User: How does an antibody grip a surface crowded with lysines and arginines, yet broken up by acidic and hydrophobic side chains? My target is a metagenomic AraC-type arabinose-binding/dimerisation domain-containing protein, and my binder is an Fv.

Target: MKPFRSFARFQIRWKEALGRPECPYLYRWTFLFFGYSIRLHHWLKSDDRRCFHDHSSSLISIILRGHYINVTPTGRHHVKAGSIWRAKAESRHYLDIPKGGAWTLLFFGRPYRKWCFWVDGHRRMRPLKYFHKYGIIQDENYQ

Starting design: VH: QVQLVQSGAELKKPGASVKLSCKASGYTSTNYYYSWVKQATGQGLEWIGEIDTEDGDTYYNEKFKGRATLTADKSTSTAYMELRSLRSEDSAVYFCARSHKFPNEEIWGTGTTVTVSS VL: DIQMTQSPSSLSASVGDRVTITCKASDHVFFVVAWYQQKPGQAPRLLISGASFRQTGVPSRFSGSGTGKDYTLTISSLQPEDFATYYCQQLYYYPLTFGGGTKVEIK

The predicted pose of the binder on its target:
């Protein structure tokens, strides 16, 4: 059954800082429509690199400027400006962002699941529990 | 349809203990956590704690830590909250709620009234 | 502990009015905010999760927004059945604290 019965019509979220207030790890611009979203990210720092995470929906990512390493269970994948990649919601990864940062444009489907960290490669752990047990490196939230 | 059936009203004296139950109908799974919430008459909601049914991990509001104990019995799909050293300010309705880890599902019990009077 | 300061504590409004309820967190909660409706004698009902994600069966007149420390619940056109007390809750960091509540009365 659908995770949503009804959708927000339209909403714009302007330049949200994610991470600690004094040193955000990314800035995000979001356009929400009927549960879908288009997001512009200005990445300043890497994801939490201790464990992979997944997402609440499938996504497409387009690198606009800079480069980064997409780290998955199958290896480390260098991604440059102009590259496009897509992932299912349950795909596991984290981004390793080099100095200079990166700009990405992301397209998310409707959220239909809760995202989690993958501890020891096999255990799904919700972010609240993960942050409590292991401490916060980045204040990650992928709504 | 799954329901949370909470145990009946309790009348206790100060210093006693109470153990409340919250039983889910239907299939048993480890993909849930149960939360407990206090509401005194005419007051707001106060989070007591939660238990993860997968590994038994518990997390408490410090106000209740040392007096509250959360447990769960996976075989009977029942969560429990024991509150010790009862005081008059513990008189309240106590709700349980069950949240799924994966799909966005949450259900609430109808509450158990606990009255502490001498 | 992250405190959730909810305002106003009560309000009166007419059917059809736009109502806005706010919660301010004492630290950043990064959209991990839920909104509940509670009618007298009943358990709370989850309306909104993740700051803006409306739950199944919740009328479209209910919406949530916010960022950082500041979150809002909006009822675009108040209906008689919306008289209730509303609570926010942050679920970002233990303990999972509620706001003090907002009682909405229909004129």
């Amino acid at each position: 059954m659908k995770p949503f019965r009804s959708f927000a019509r339209f909403q714009i979220r302007w330049k949200e800082a994610l991470g600690r207030p004094e040193c955000p790890y990314l800035y995000r611009w979001t356009f929400l429509f009927f549960g879908y979203s288009i997001r512009l990210h200005h990445w300043l720092k890497s994801d939490d690199r201790r464990c992979f995470h997944d997402h609440s929906s499938s996504l497409i990512s387009i690198i606009l400027r800079g480069h980064y390493i997409n780290v998955t269970p199958t290896g480390r994948h260098h991604v440059k400006a102009g590259s496009i990649w897509r992932a299912k919601a349950e795909s596991r990864h984290y981004l390793d962002i080099p100095k200079g940062g990166a700009w990405t444009l992301l397209f998310f489907g409707r959220p239909y699941r809760k995202w989690c960290f993958w501890v020891d490669g096999h255990r799904r752990m919700r972010p609240l529990k993960y942050f409590h047990k292991y401490g916060i490196i980045q204040d990650e939230n992928y709504q | 349809q799954v329901q949370l059936v909470q145990s009946g009203a309790e009348l206790k004296k100060p210093g006693a203990s109470v153990k409340l139950s919250c039983k889910a109908s239907g299939y048993t799974s480890t993909n849930y956590y149960y939360s407990w919430v206090k509401q005194a008459t005419g007051q707001g909601l106060e989070w007591i704690g939660e238990i993860d049914t997968e590994d038994g991990d518990t997390y408490y509001n410090e106000k209740f830590k040392g007096r509250a104990t959360l447990t769960a019995d996976k075989s009977t799909s029942t969560a429990y909250m024991e509150l010790r050293s009862l005081r008059s300010e513990d008189s309240a309705v106590y709700f349980c709620a069950r949240s799924h880890k994966f799909p966005n599902e949450e259900i609430w019990g109808t509450g158990t009234t606990v009255t502490v009077s001498s | 502990d992250i405190q959730m300061t909810q305002s106003p504590s009560s309000l009166s409004a007419s059917v059809g009015d736009r109502v806005t309820i706010t919660c301010k967190a004492s630290d950043h909660v990064f959209f991990v905010v839920a909104w509940y409706q509670q009618k007298p004698g009943q358990a709370p009902r989850l309306l909104i999760s993740g700051a803006s994600f409306r739950q199944t069966g919740v009328p479209s007149r209910f919406s949530g927004s916010g960022t950082g420390k500041d979150y809002t619940l909006t009822i675009s056109s108040l209906q008689p059945e919306d008289f209730a007390t509303y609570y926010c809750q942050q679920l970002y960091y233990y303990p999972l604290t509620f706001g003090g509540g907002t009682k909405v009365e229909i004129k």

Advisor: It has to complement the charges patch by patch while covering the nonpolar surface between them. All structures and mutation effects here are computed predictions, not measurements. H: and L: mark the binder's heavy and light chains, target residues have no prefix, and numbering is sequential along each chain.

At the start, H:E50 forms a salt bridge with R126, while H:D52, H:D55 and H:D57 pair with K129. The third light-chain loop covers L128, H132 and I136. Each trial is compared with the incumbent, the best design so far.

User: Does H:K101D with H:F102Y leave binding intact?

Advisor: No, predicted binding is severely impaired. H:K101 only grazes K114, while H:F102 shares a backbone hydrogen bond with K114 and rests against R124. An acid might seem suited to these basic neighbours, but the variant has no reliable pose, so its contacts cannot explain the loss.

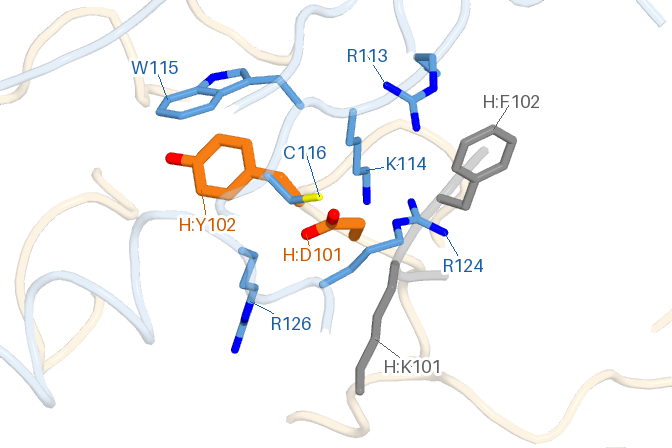
H:K101D and H:F102Y are overlaid on the incumbent's pose near K114, R124 and R126, with old side chains gray, new ones orange and target residues blue. In every panel, a dashed line is a polar contact in that particular model; a bond that most other predictions lack is treated as absent in the text.

User: If the incumbent acquires H:D57Q and L:Y94A, which way does binding move?

Advisor: Sharply downward, the prediction says. H:D57 pairs with K129 and K133; L:Y94 hydrogen-bonds to R126 and lies against L128 and H132. No convincing complex emerges, and losing either the charge or the ring could be responsible.

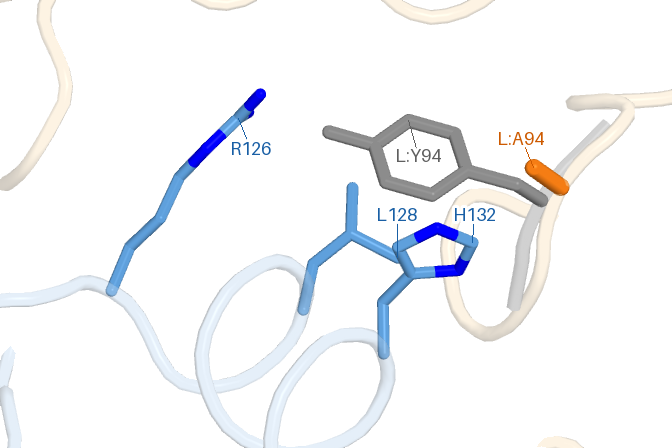
L:Y94A is overlaid near R126, L128 and H132.

User: Would H:D55N with H:K101N be worth keeping?

Advisor: No, modelled binding declines steeply. Asparagine removes the charge behind H:D55's salt bridge to K129, and also replaces the lysine beside K114. The binder's placement becomes uncertain, and the two effects cannot be separated.

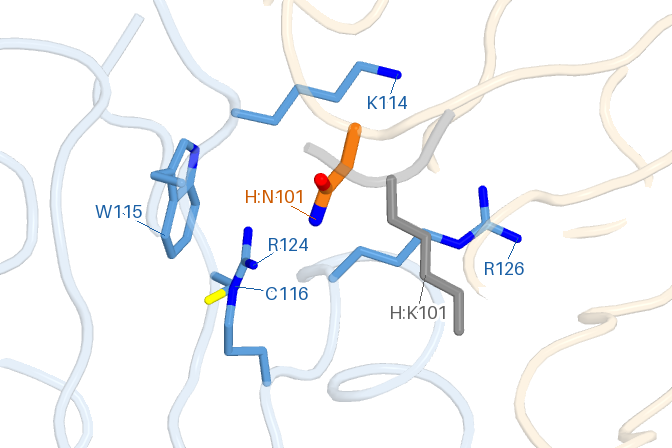
H:K101N is overlaid near K114, R124 and R126.

User: Does binding survive H:Y59G with H:F102G?

Advisor: No, it is predicted to suffer badly. These rings lean on H132 and R124 respectively. Glycine removes that surface and loosens the backbone, which may be why no clear pose remains.

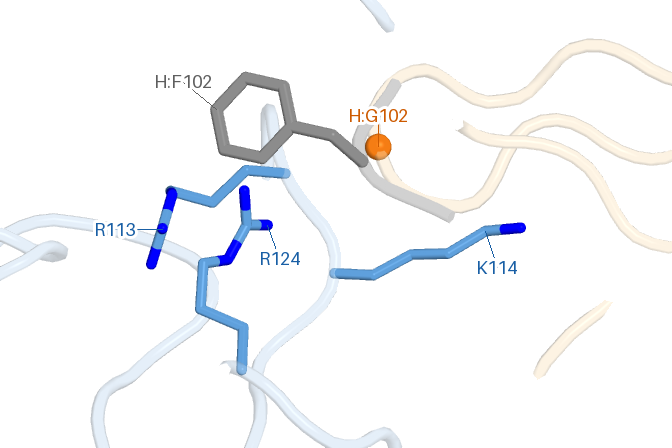
H:F102G is overlaid near R113, K114 and R124.

User: Where would L:Y92F with L:Y93M take binding?

Advisor: Far downward, by prediction. Both tyrosines touch I136, and L:Y92 hydrogen-bonds to D139. Phenylalanine lacks the hydroxyl and methionine the flat ring, but without a trustworthy pose, either explanation is tentative.

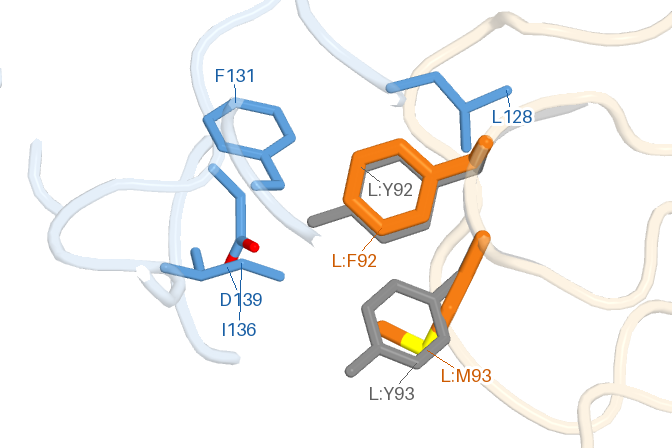
L:Y92F and L:Y93M are overlaid near I136 and D139.

User: Is H:K101S with L:L91F worth adopting?

Advisor: No, computed binding falls heavily. The original residues merely brush K114 and L128 respectively, and the variant cannot be placed reliably. Such faint contacts do not explain so large a loss.

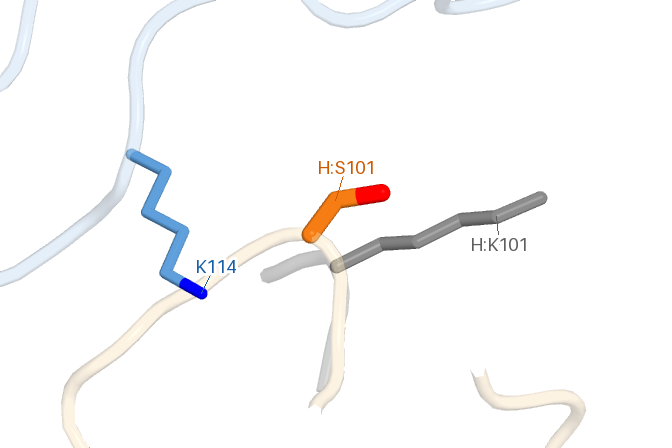
H:K101S is overlaid beside K114.

User: Does L:T56S with L:Y94M preserve binding?

Advisor: No, it greatly impairs predicted binding and leaves the pose unresolved. L:T56 has no consistent target contact, so suspicion falls on L:Y94M. Methionine is hydrophobic, but offers neither a hydroxyl for R126 nor a ring for L128 and H132.

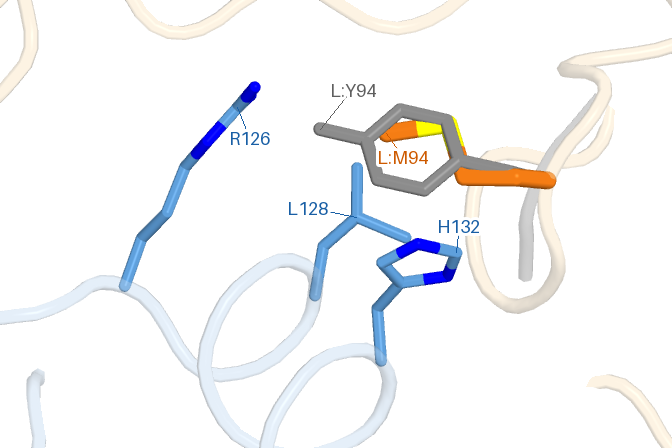
L:Y94M is overlaid near R126, L128 and H132.

User: Suppose the incumbent gains H:F102Y and L:Y92R. Which way does binding go?

Advisor: Upward, according to the prediction, and both mutations enter the incumbent. H:Y102 keeps the backbone bond to K114 and the contact with R124. L:R92 trades tyrosine's packing against I136 and D139, and its hydrogen bond, for a salt bridge with D139. That charge pairing plausibly drives the gain, though this trial does not isolate it.

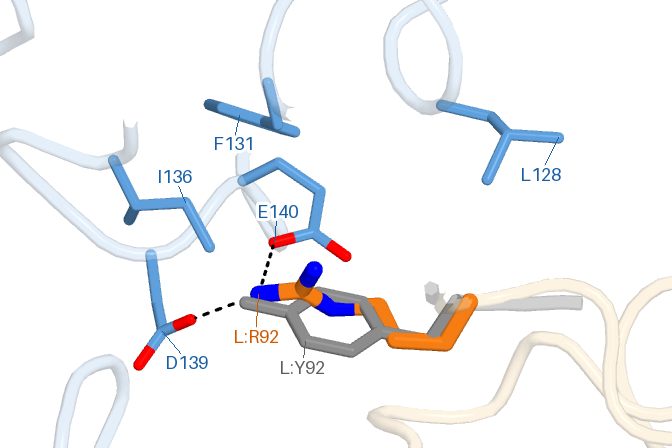
L:Y92R is shown with F131, I136, D139 and E140.

User: Would H:K101D with L:F31Y earn a place?

Advisor: No, expected binding drops sharply. L:F31 lies against R13 and E16, and tyrosine would retain its ring, whereas aspartate reverses the charge beside K114. There is no dependable pose to inspect, but earlier losses involving H:K101 make that mutation the likelier cause.

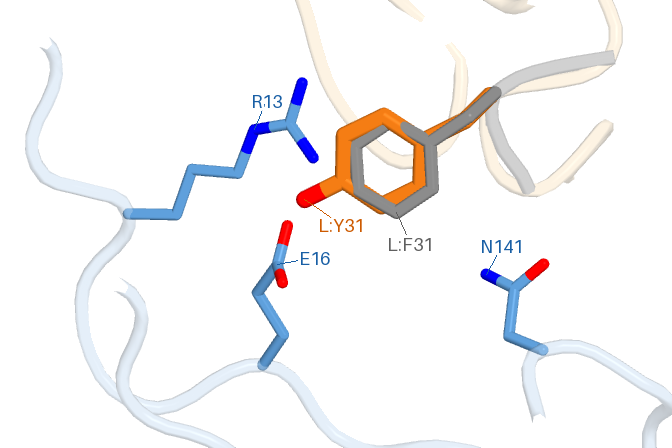
L:F31Y is overlaid near R13, E16 and N141.

User: Does H:K101N with L:R92S leave binding intact?

Advisor: No, modelled binding is much weaker, with no settled pose. Serine cannot keep the salt bridge to D139, and the lysine near K114 goes too, so both may contribute.

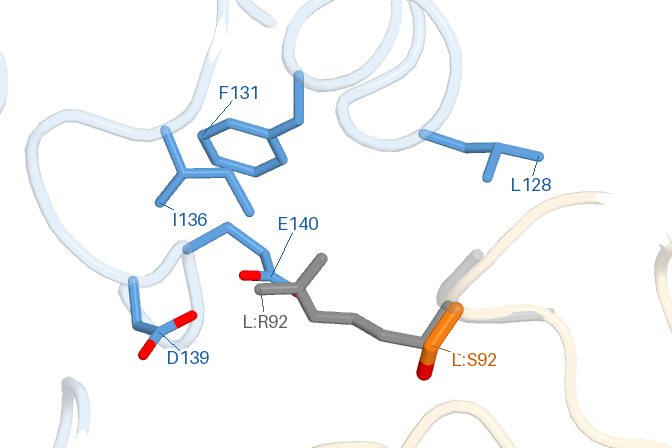
L:R92S is overlaid near F131, I136 and D139.

User: How would binding move with H:K101D and L:V32A?

Advisor: Downward in the prediction, with a shifted pose. H:D101 makes a backbone hydrogen bond with K114, which lysine hardly reaches, while H:Y102 loses its own. L:A32 meets Y142 where valine has no steady contact, and L:F30 reaches G19. The new contacts apparently fail to repay the rearrangement.

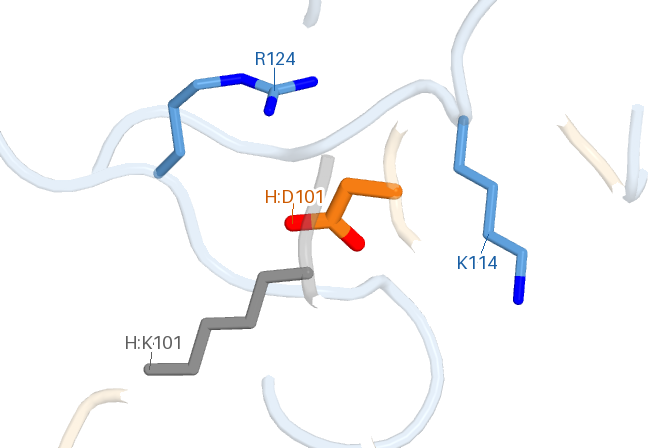
H:K101D is shown with K114 and R124.

User: Would H:T53A with H:K101D be worth keeping?

Advisor: No, predicted binding declines greatly, and the pose is uncertain. H:T53 has no regular target contact and H:K101 only skims K114, so contacts explain little. With aspartate, asparagine and serine all appearing in losing pairs, the lysine may help shape its loop.

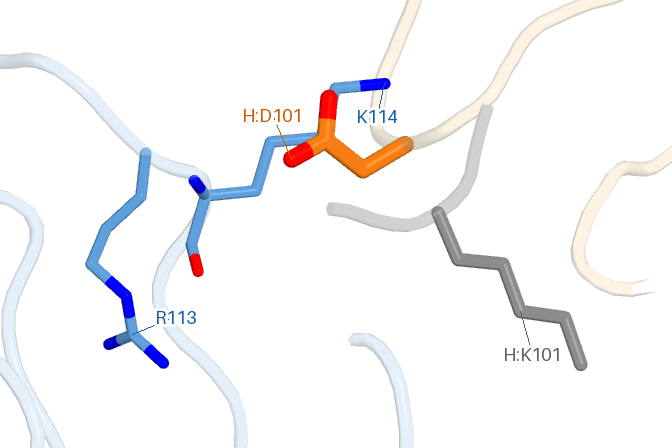
H:K101D is overlaid near R113 and K114.

User: Does binding hold up under H:D57Q with L:Y94E?

Advisor: No, it is computed to be far poorer. Glutamate could in principle pair with R126, but it gives up the ring against L128 and H132, while glutamine forfeits the salt bridges to K129 and K133. No credible pose supports a compensating interaction.

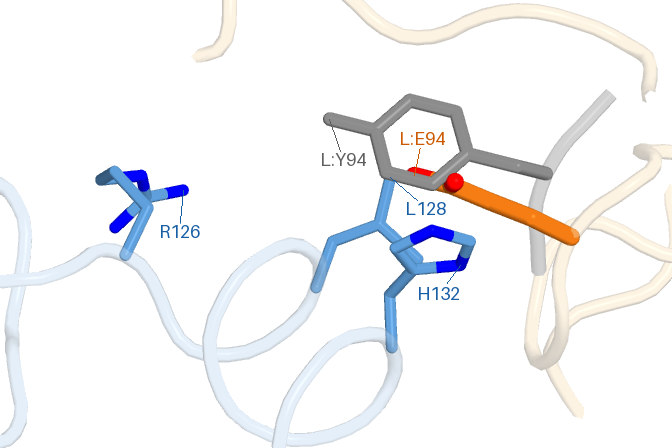
L:Y94E is shown with R126, L128 and H132.

User: In which direction would H:E50F with L:Y94N push binding?

Advisor: Steeply downward, as modelled. Both original residues hold R126, by salt bridge and hydrogen bond respectively. The new contacts are unresolved, but replacing the acid with a bulky ring and shrinking the tyrosine probably dismantles that arginine's cradle.

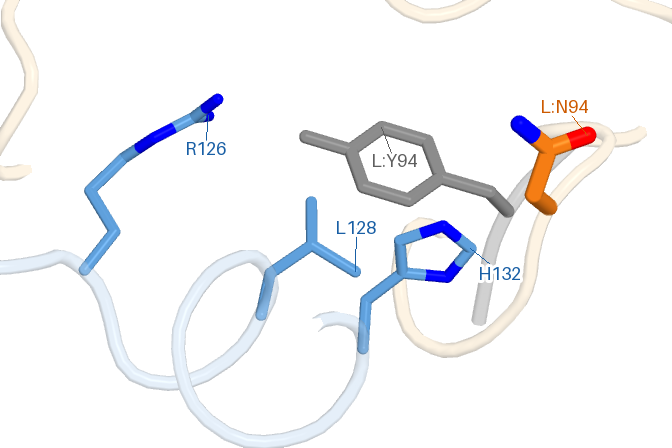
L:Y94N is overlaid near R126, L128 and H132.

User: Is H:P103R with L:F31Y worth adopting?

Advisor: Yes, predicted binding improves, and both join the incumbent. L:Y31 still lies against R13 and E16 and adds a hydrogen bond to E16, a natural partner for its hydroxyl. H:R103, like proline, only grazes K114. The pose also shifts, bringing H:K101 against R126 and H:Y102 against R113. Removing proline may let the loop settle differently, so either mutation could deserve credit.

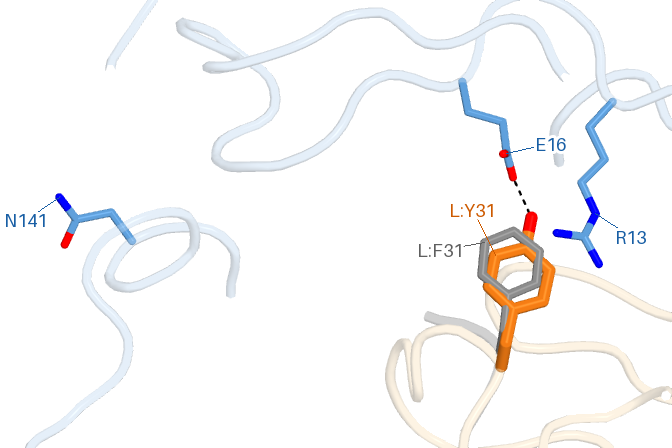
L:F31Y is shown with R13, E16 and N141.

User: Does L:S52N with L:R92Y preserve binding?

Advisor: No, expected binding is much worse. In the incumbent, L:R92 rests on F131 and pairs with D139; the restored tyrosine only brushes L128 and E140. L:S52N exchanges faint contacts with Q11 and R13 for faint ones with R13 and the target's L32. The pose shifts, and H:K101 leaves R126. The lost salt bridge is a plausible cause.

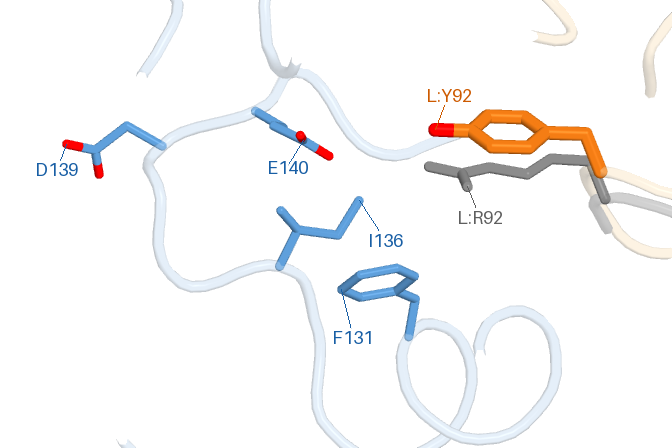
L:R92Y is shown with F131, I136, D139 and E140.

User: If the incumbent acquires H:N104S and L:R92Y, where does binding go?

Advisor: Far downward, by prediction, with no reliable pose. H:N104 only skirts Y112, R113 and K114, whereas L:R92 engages F131 and D139. Another loss with a different companion mutation strengthens the inference that this arginine matters.

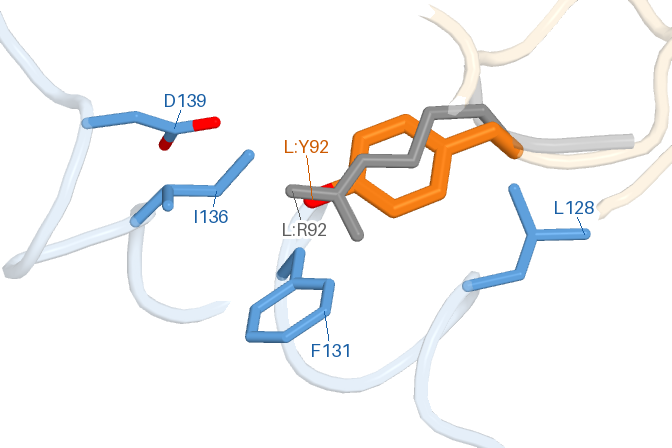
L:R92Y is overlaid near F131, I136 and D139.

User: Which design comes out best overall?

Advisor: The one carrying H:F102Y, H:P103R, L:F31Y and L:Y92R. Its predicted binding is far better than the starting design's, and its interface is modelled with confidence.

Final design: VH: QVQLVQSGAELKKPGASVKLSCKASGYTSTNYYYSWVKQATGQGLEWIGEIDTEDGDTYYNEKFKGRATLTADKSTSTAYMELRSLRSEDSAVYFCARSHKYRNEEIWGTGTTVTVSS VL: DIQMTQSPSSLSASVGDRVTITCKASDHVFYVVAWYQQKPGQAPRLLISGASFRQTGVPSRFSGSGTGKDYTLTISSLQPEDFATYYCQQLRYYPLTFGGGTKVEIK

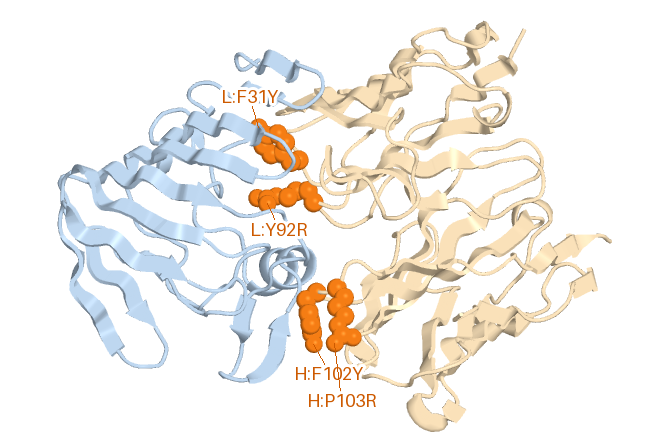
The whole final complex shows the target in pale blue, the binder in pale orange and the side chains that differ from the start as orange spheres.

User: What does this target want from a binder?

Advisor: The predictions favor local charge matching. Acids meet the basic patch: H:E50 faces R126, and H:D52, H:D55 and H:D57 surround K129, with H:D55 also reaching R123 and H:D57 reaching K133. Across the site, arginine at L:92 answers D139 and rests on F131.

They also favor tyrosines that both pack and hydrogen-bond: L:Y94 among R126, L128 and H132, and L:Y31 beside R13 and E16. H:Y59 covers K129 and H132, while H:Y102 lies against R113 and R124 with its backbone bonded to K114.

They disfavor replacing H:K101 or L:Y94, giving up L:R92, neutralizing the heavy-chain acids, and stripping contact rings to glycine. Because mutations come in pairs, each preference is an inference, but an extra acid near this basic surface is no assurance of better predicted binding.